# Designing a minibinder against a SWIM-type domain-containing protein

The target was a SWIM-type domain-containing protein from a Thermoprotei archaeon.

Target sequence: MCNLDKAFQKFEECMIKKGKSLSFIKRCRKRLRDVVKVKENMWIVKGRPSLGDWYSAYIVVYIEEKKRYMCSCQSPERAFSGKRRKELCSHVGAVILYNMVHRNEHAY

Starting binder: DEEFLEAIVRVIMIAQRNPPEDAERIIELLINGGDDDKLLRALMEILRRLGDPRYEELLREVERFYEENVYRRRRR

Modelled complex:
């Protein structure tokens, strides 16, 4: 039984439906081991220069009221504008994958 | 508390630009766990040091979280 394989398959299907490339999906998979849950609706993703990261770490949060993820890689001027569609970054993608792998955490 | 989560993210976004060591310090506090008192003090210190009027409302919000946290501790 490979719960990990089922999680990867589900994640890939979800990301393709969102119009994400296979290279994006691969980057999210590479980041999976770098995701650490620190609080309810809060994760830290370690930065990797080989994946284009400038900083050593990123914070990802889920805002239940808005049903949206936010990542510290976004600029503060645009992060809370509300109107502009934000592209799903691979830090957030990795957190989504992490949550699929750790099924119990999806309940939140 | 969603307002608290948003404040933390916003401070980290700001701190990464000036200089990134402050953001790294906040992240280490989050990873190591611990009380919100140390975290809130660090957030306020960073915003006060910047002295940027664009973030005065955020600083007041973080100060409010700190005051509420201190108040709750004293009543226990």
């Amino acid at each position: 039984m490979c719960n990990l394989d089922k999680a990867f398959q589900k994640f890939e299907e979800c990301m393709i439906k969102k119009g994400k490339s296979l290279s994006f999906i691969k980057r999210c998979r590479k980041r999976l081991r770098d995701v650490v849950k620190v609080k309810e609706n809060m994760w830290i993703v370690k930065g990797r220069p080989s994946l284009g990261d400038w900083y050593s770490a990123y914070i990802v949060v889920y805002i239940e009221e808005k049903k949206r993820y936010m990542c510290s890689c976004q600029s503060p001027e645009r992060a809370f504008s509300g109107k502009r569609r934000k592209e799903l970054c691979s830090h957030v993608g990795a957190v989504i994958l992490y949550n699929m792998v750790h099924r119990n955490e999806h309940a939140y | 508390d969603e307002e608290f989560l948003e404040a933390i993210v916003r401070v980290i976004m700001i701190a990464q630009r000036n200089p990134p060591e402050d953001a790294e310090r906040i992240i280490e506090l989050l990873i190591n766990g611990g009380d919100d008192d140390k975290l809130l003090r660090a957030l306020m210190e960073i915003l006060r040091r910047l002295g940027d009027p664009r973030y005065e409302e955020l600083l007041r919000e973080v100060e409010r979280f700190y005051e509420e946290n201190v108040y709750r501790r004293r009543r226990r």

All structures and effects described here came from computational prediction, and real binding may differ.

## Mutant 1: M13->Q

M13->Q, in the binder's first helix, left predicted affinity about the same. The methionine had packed against the target's S72, P76 and A79, where a loop leads into a helix. Glutamine traded the A79 contact for one with Q74 and hydrogen-bonded to the target backbone at C71 and Q74. Meanwhile, binder V9 lost target I59 and binder R10 lost target F80. The new polar bonds may simply have offset the lost hydrophobic packing. The starting design remained the reference.

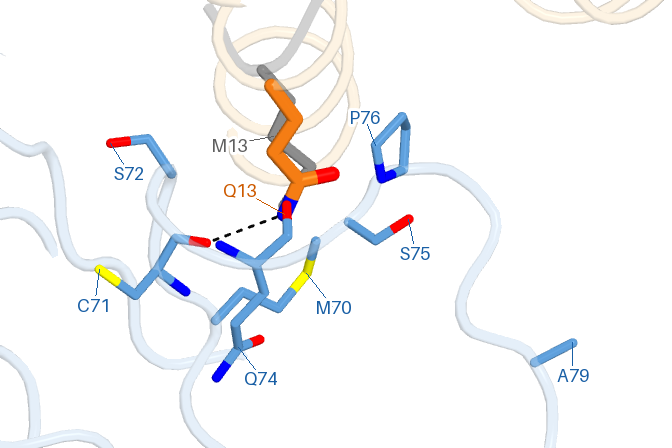
M13->Q near target C71, S72, Q74, P76 and A79, with the old side chain in gray, the new one in orange and target residues in blue. Dashes in these pictures mark polar contacts in a single prediction; the text counts only contacts that most of the models share.

## Mutant 2: L5->N

Predicted affinity rose with L5->N, near the start of the first helix. Leucine had only grazed the target around M42 and V61. The smaller asparagine packed against M42 and formed a hydrogen bond to K39, on a target strand. Binder V9 also picked up target S72, although binder E2, E6 and I31 each gave up some packing.

A hydrophobic side chain contributes little unless it is buried, so a polar group with a definite partner was probably the better use of this position. This mutant became the reference.

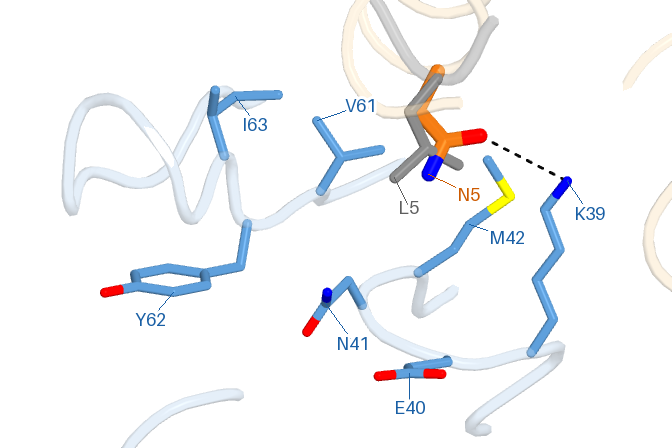
L5->N beside target K39, M42 and V61.

## Mutant 3: Q16->K

Q16->K, farther along the first helix, was expected to hurt badly. Glutamine had rested against target Y55 and hydrogen-bonded to the backbone of target S72. Lysine preserved both interactions and also bonded to the backbone of C73, so the contacts alone did not explain the loss. One possibility is that a charge was costly to draw out of water here, with no opposite charge to meet it. Q16 stayed.

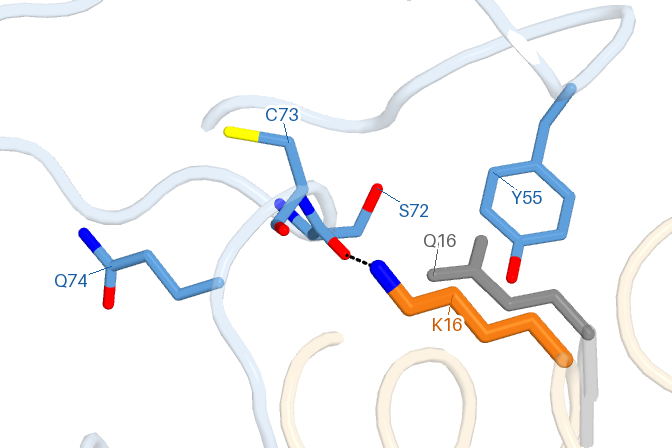
Q16->K beside target Y55, S72 and C73.

## Mutant 4: M13->R

With M13->R, predicted affinity fell. In the reference, methionine lay against target S72, Q74 and P76. Arginine held those contacts and added hydrogen bonds to Q74 and to the backbone at C71 and Q74, but binder Q16 lost its bond to the target's S72 backbone.

Neutral glutamine had made similar backbone bonds at no net cost in the starting design. That suggested the trouble lay in arginine's charge or bulk, and methionine was retained.

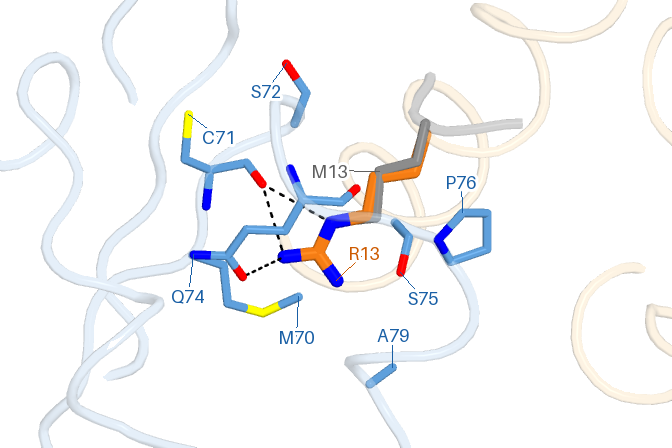
M13->R among target C71, S72, Q74 and P76.

## Mutant 5: N5->D

The mutation N5->D lowered predicted affinity. Asparagine's hydrogen bond to target K39 became a salt bridge, and the aspartate packed against target V61 as well as M42. Those contacts looked favorable and gave no direct reason for the decline. A carboxylate is harder to dehydrate than an amide, however, and beside these hydrophobic residues the salt bridge may not have repaid that cost. The reference kept N5.

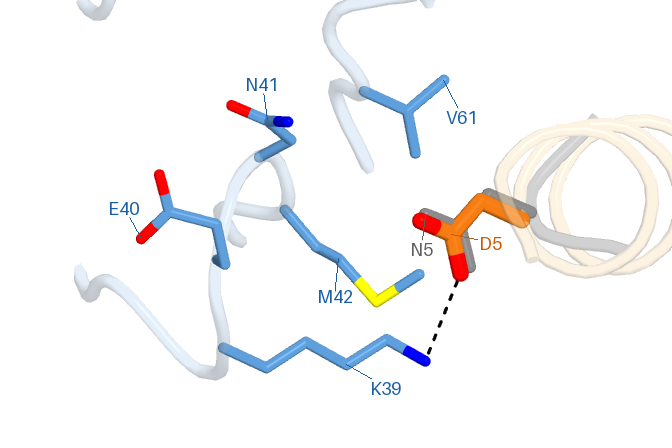
N5->D next to target K39, M42 and V61.

## Mutant 6: I12->W

Predicted affinity dropped sharply for I12->W, in the middle of the first helix. Isoleucine had packed only against I59 on a target strand, whereas tryptophan spread across A57, Y58, I59 and S72. Binder M13, L30 and I31 gained packing too, but the bond from binder N5 to target K39 broke, and binder E6 left target M70.

Changes so far along the helix suggested that the large ring had shifted how the binder sat. The mutation was dropped.

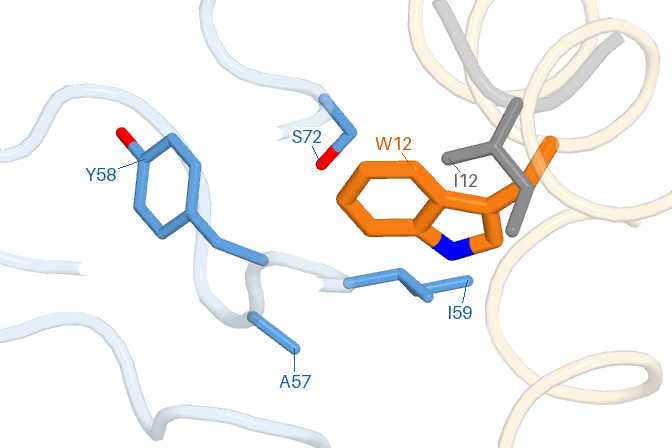
I12->W against target A57, Y58, I59 and S72.

## Mutant 7: E2->R

Reversing a charge at the tip of the first helix, E2->R, was expected to hurt severely. Glutamate had sat close to the like-charged E64 and E65 of a target loop, but it had also hydrogen-bonded to their backbone and packed against I63 and E64. Arginine lost all of this, instead lying against E65 and forming a salt bridge with it.

A carboxylate can accept hydrogen bonds from backbone NH groups, which arginine's side chain cannot do. That anchoring probably mattered more than the nearby repulsion, and E2 was kept.

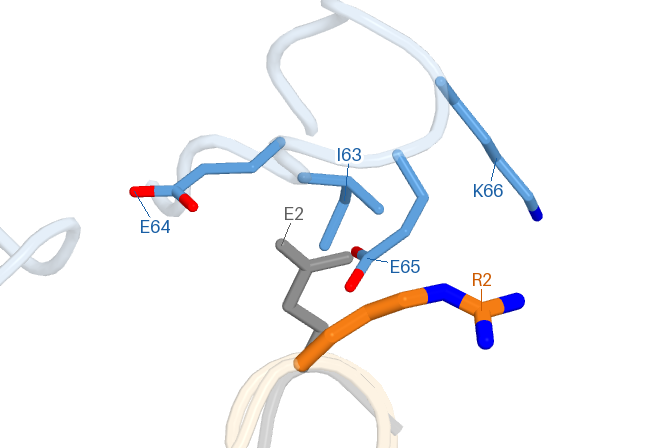
E2->R by target I63, E64 and E65.

## Mutant 8: I12->L

The conservative swap I12->L made predicted affinity fall. Leucine maintained isoleucine's contact with target I59 and extended to S72. In the binder's second helix, I27 and L30 also reached target I59, and I31 reached target I44. The contacts offered no clear cause for the setback, though leucine did bring a purely nonpolar group up to the polar S72. The reference was unchanged.

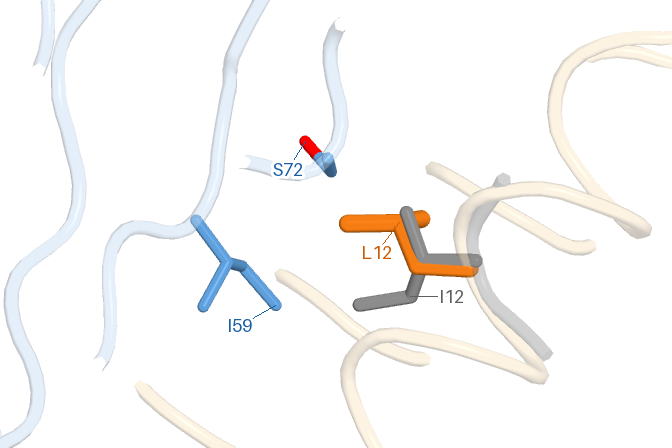
I12->L with target I59 and S72.

## Mutant 9: I27->L

In the second helix, I27->L was also expected to hurt. Isoleucine had touched both I44 and A57 on the target's strands, while leucine touched only I44. Binder I31 gained target I44, but binder Q16 lost its bond to the target's S72 backbone. The two side chains are equal in size and branch at different points, so isoleucine's shape probably fitted this hydrophobic patch better. It was left in place.

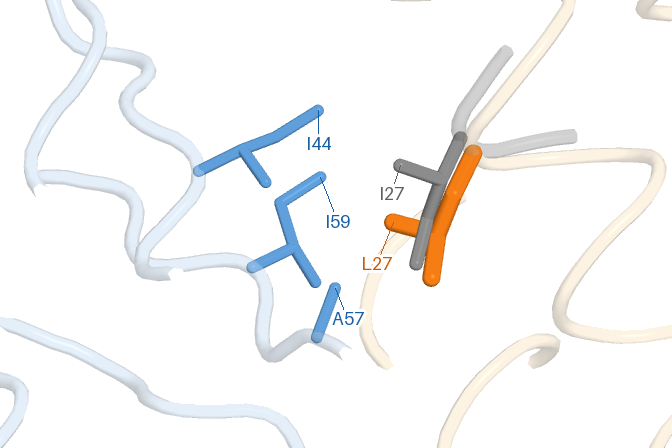
I27->L facing target I44, A57 and I59.

## Mutant 10: Q16->E

Q16->E brought a steep fall in predicted affinity. Glutamate still lay against target Y55 but lost the hydrogen bond to the S72 backbone. Elsewhere, binder R10 came close to the like-charged target K66.

Glutamate has nearly the shape of glutamine, but it carries a charge and lacks the amide NH2 that can donate to a backbone carbonyl. Since lysine had fared poorly even with backbone bonds, an unpaired charge of either sign seemed the likelier shared problem. The mutant was set aside.

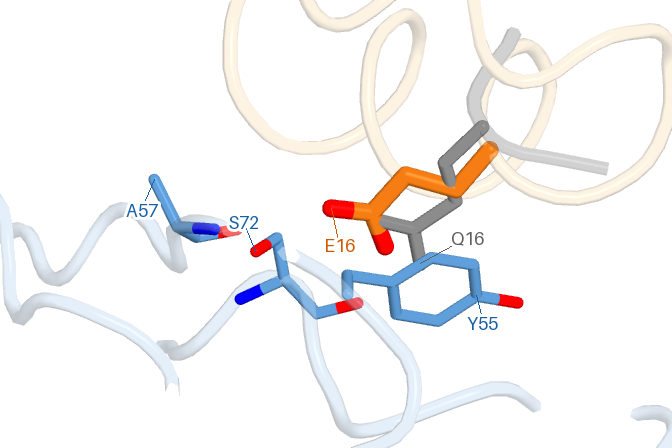
Q16->E near target Y55, A57 and S72.

## Mutant 11: Q16->R

Predicted affinity was far lower with Q16->R as well. Arginine stayed against target Y55 and replaced glutamine's bond to the S72 backbone with bonds to the A57 backbone and the S72 side chain. Binder I27 exchanged target I44 for I59, while binder I31 picked up I44. Hydrogen bonds were again available, which fitted the idea that charge, perhaps aggravated by length, was the obstacle. Glutamine remained in the reference.

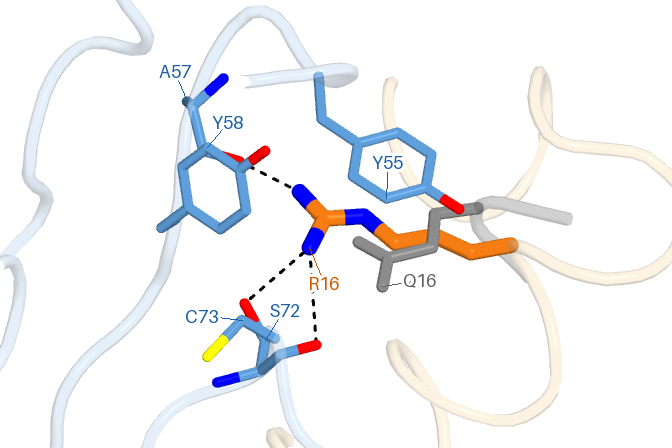
Q16->R among target Y55, A57 and S72.

## Mutant 12: I12->H

I12->H was expected to help. Histidine kept isoleucine's packing on target I59, and it both touched and hydrogen-bonded to target S72. Binder Q16 switched its backbone partner from target S72 to A57, and binder I27 and L30 closed onto target I59.

Leucine had produced much the same extra packing without any benefit, so the bond to S72, perhaps together with the rearranged Q16, was the likelier source of the gain. Histidine's ring is much smaller than tryptophan's, and it could apparently serve both a hydrophobic and a polar neighbor without crowding them. This mutant, carrying N5 and H12, became the reference.

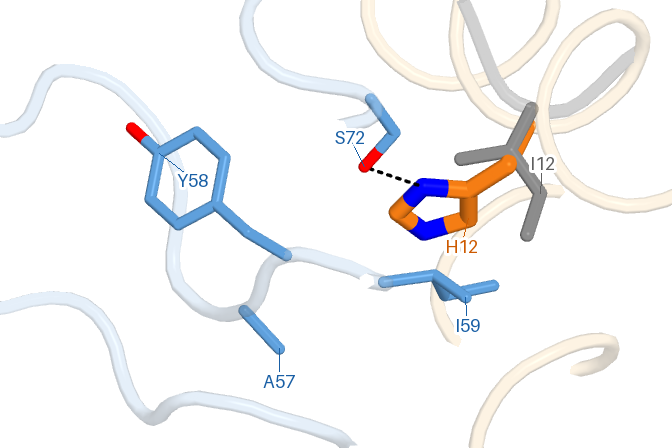
I12->H beside target A57, I59 and S72.

## Mutant 13: M13->R

Repeated on the new reference, M13->R cut predicted affinity drastically. Methionine had by now been packing against target M70, S72, Q74, P76 and A79. The arginine mutant could not be placed reliably on the target, so no new contacts could be read from it. A more enclosed position may have tolerated a bulky, charged group even less than before. M13 was retained.

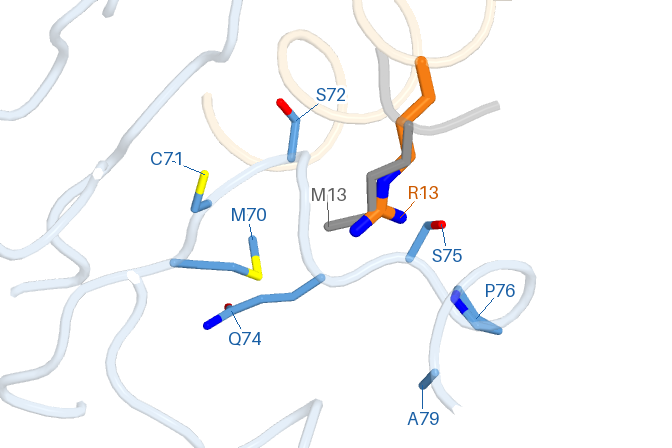
M13->R with target M70, S72, Q74, P76 and A79.

## Mutant 14: Q16->K

On this reference, Q16->K was expected to hurt a great deal. Glutamine had been lying against target Y55 and bonding to the backbone of target A57. With lysine, the prediction settled on no trustworthy binding arrangement, leaving the structural cause unknown. The result agreed with the earlier charged replacements at this position, and Q16 stayed.

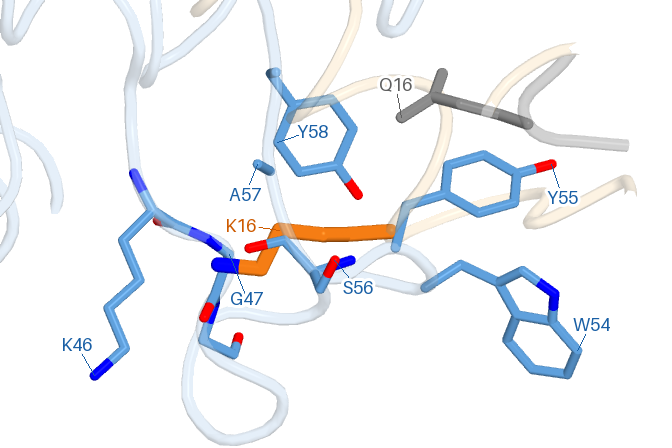
Q16->K, with the mutant laid onto the reference's pose, near target Y55, S56 and A57.

## Mutant 15: R17->I

Predicted affinity declined with R17->I, late in the first helix. Arginine had packed against P76 and formed a salt bridge with E77, both in a target helix. Isoleucine preserved only the P76 contact. Binder M13 also lost target Q74, and binder Q16 returned from the target's A57 backbone to that of S72. Losing the charge pair was the simplest explanation, although these shifts may have contributed. The reference kept R17.

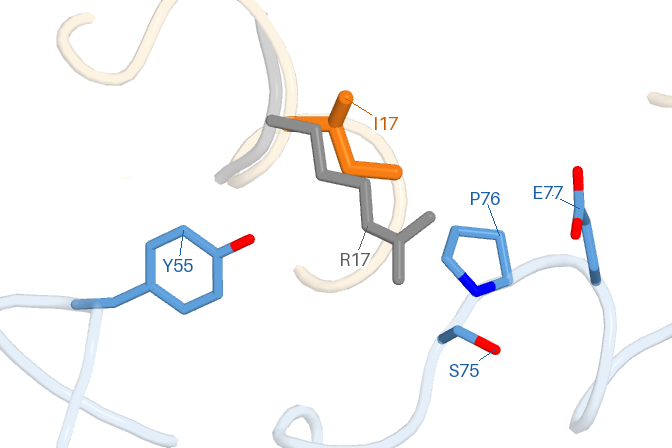
R17->I beside target P76 and E77.

## Mutant 16: R54->N

R54->N, in a binder loop, led to a large drop in predicted affinity. Like binder R17, this arginine had formed a salt bridge with target E77. The model found no dependable placement for the mutant, so asparagine's contacts were unknown. Being short and neutral, it could not have supplied the same charge pair, though an effect on the loop's own shape was also possible. The mutation was not carried forward.

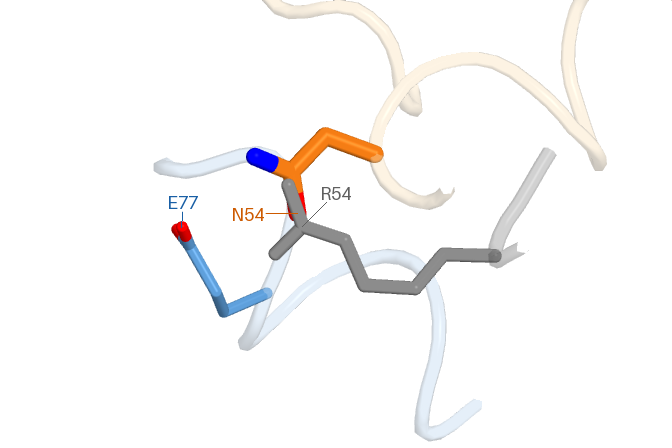
R54->N, with the mutant laid onto the reference's pose, near target E77.

## The final design

The best design was mutant 12, which combined L5->N and I12->H. Its predicted affinity was far higher than that of the starting binder, and its interface was modelled with confidence.

Final binder: DEEFNEAIVRVHMIAQRNPPEDAERIIELLINGGDDDKLLRALMEILRRLGDPRYEELLREVERFYEENVYRRRRR

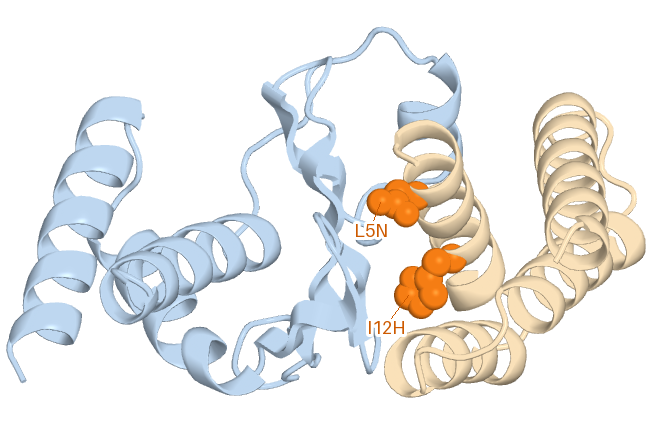
The final complex, with the target in pale blue, the binder in pale orange and the side chains that differ from the start as orange spheres.

## What the predictions favored for this target

The binder's first helix carried most of the interface, helped by the second. Binder I8, V9, I27, L30 and I31 covered a hydrophobic strand surface made of target M42, I44, A57, I59 and V61. Only position 27 was varied in this group, and isoleucine was preferred to leucine. Binder R10, I14, Y55 and L58 gathered around target F80, but their importance went untested.

Around the hydrophobic surface, the predictions favored modestly sized, uncharged polar side chains with a partner in reach: asparagine at binder position 5 for target K39, histidine at 12 for target S72, and glutamine at 16 for the target backbone near Y55 and A57. Position 13 suited a flexible, neutral residue, with methionine and glutamine about equal in the starting design. Charge was favored at binder E2, which gripped the backbone of target E64 and E65, and at binder R17 and R54, which paired with target E77.

The predictions argued against charged residues at position 16, aspartate at 5, arginine at 2 or 13, tryptophan or leucine at 12, and removing either arginine from target E77. Several mutants gained packing, hydrogen bonds or a salt bridge and still lost predicted affinity, so a new contact appeared worthwhile only when the side chain's size and charge also suited its surroundings.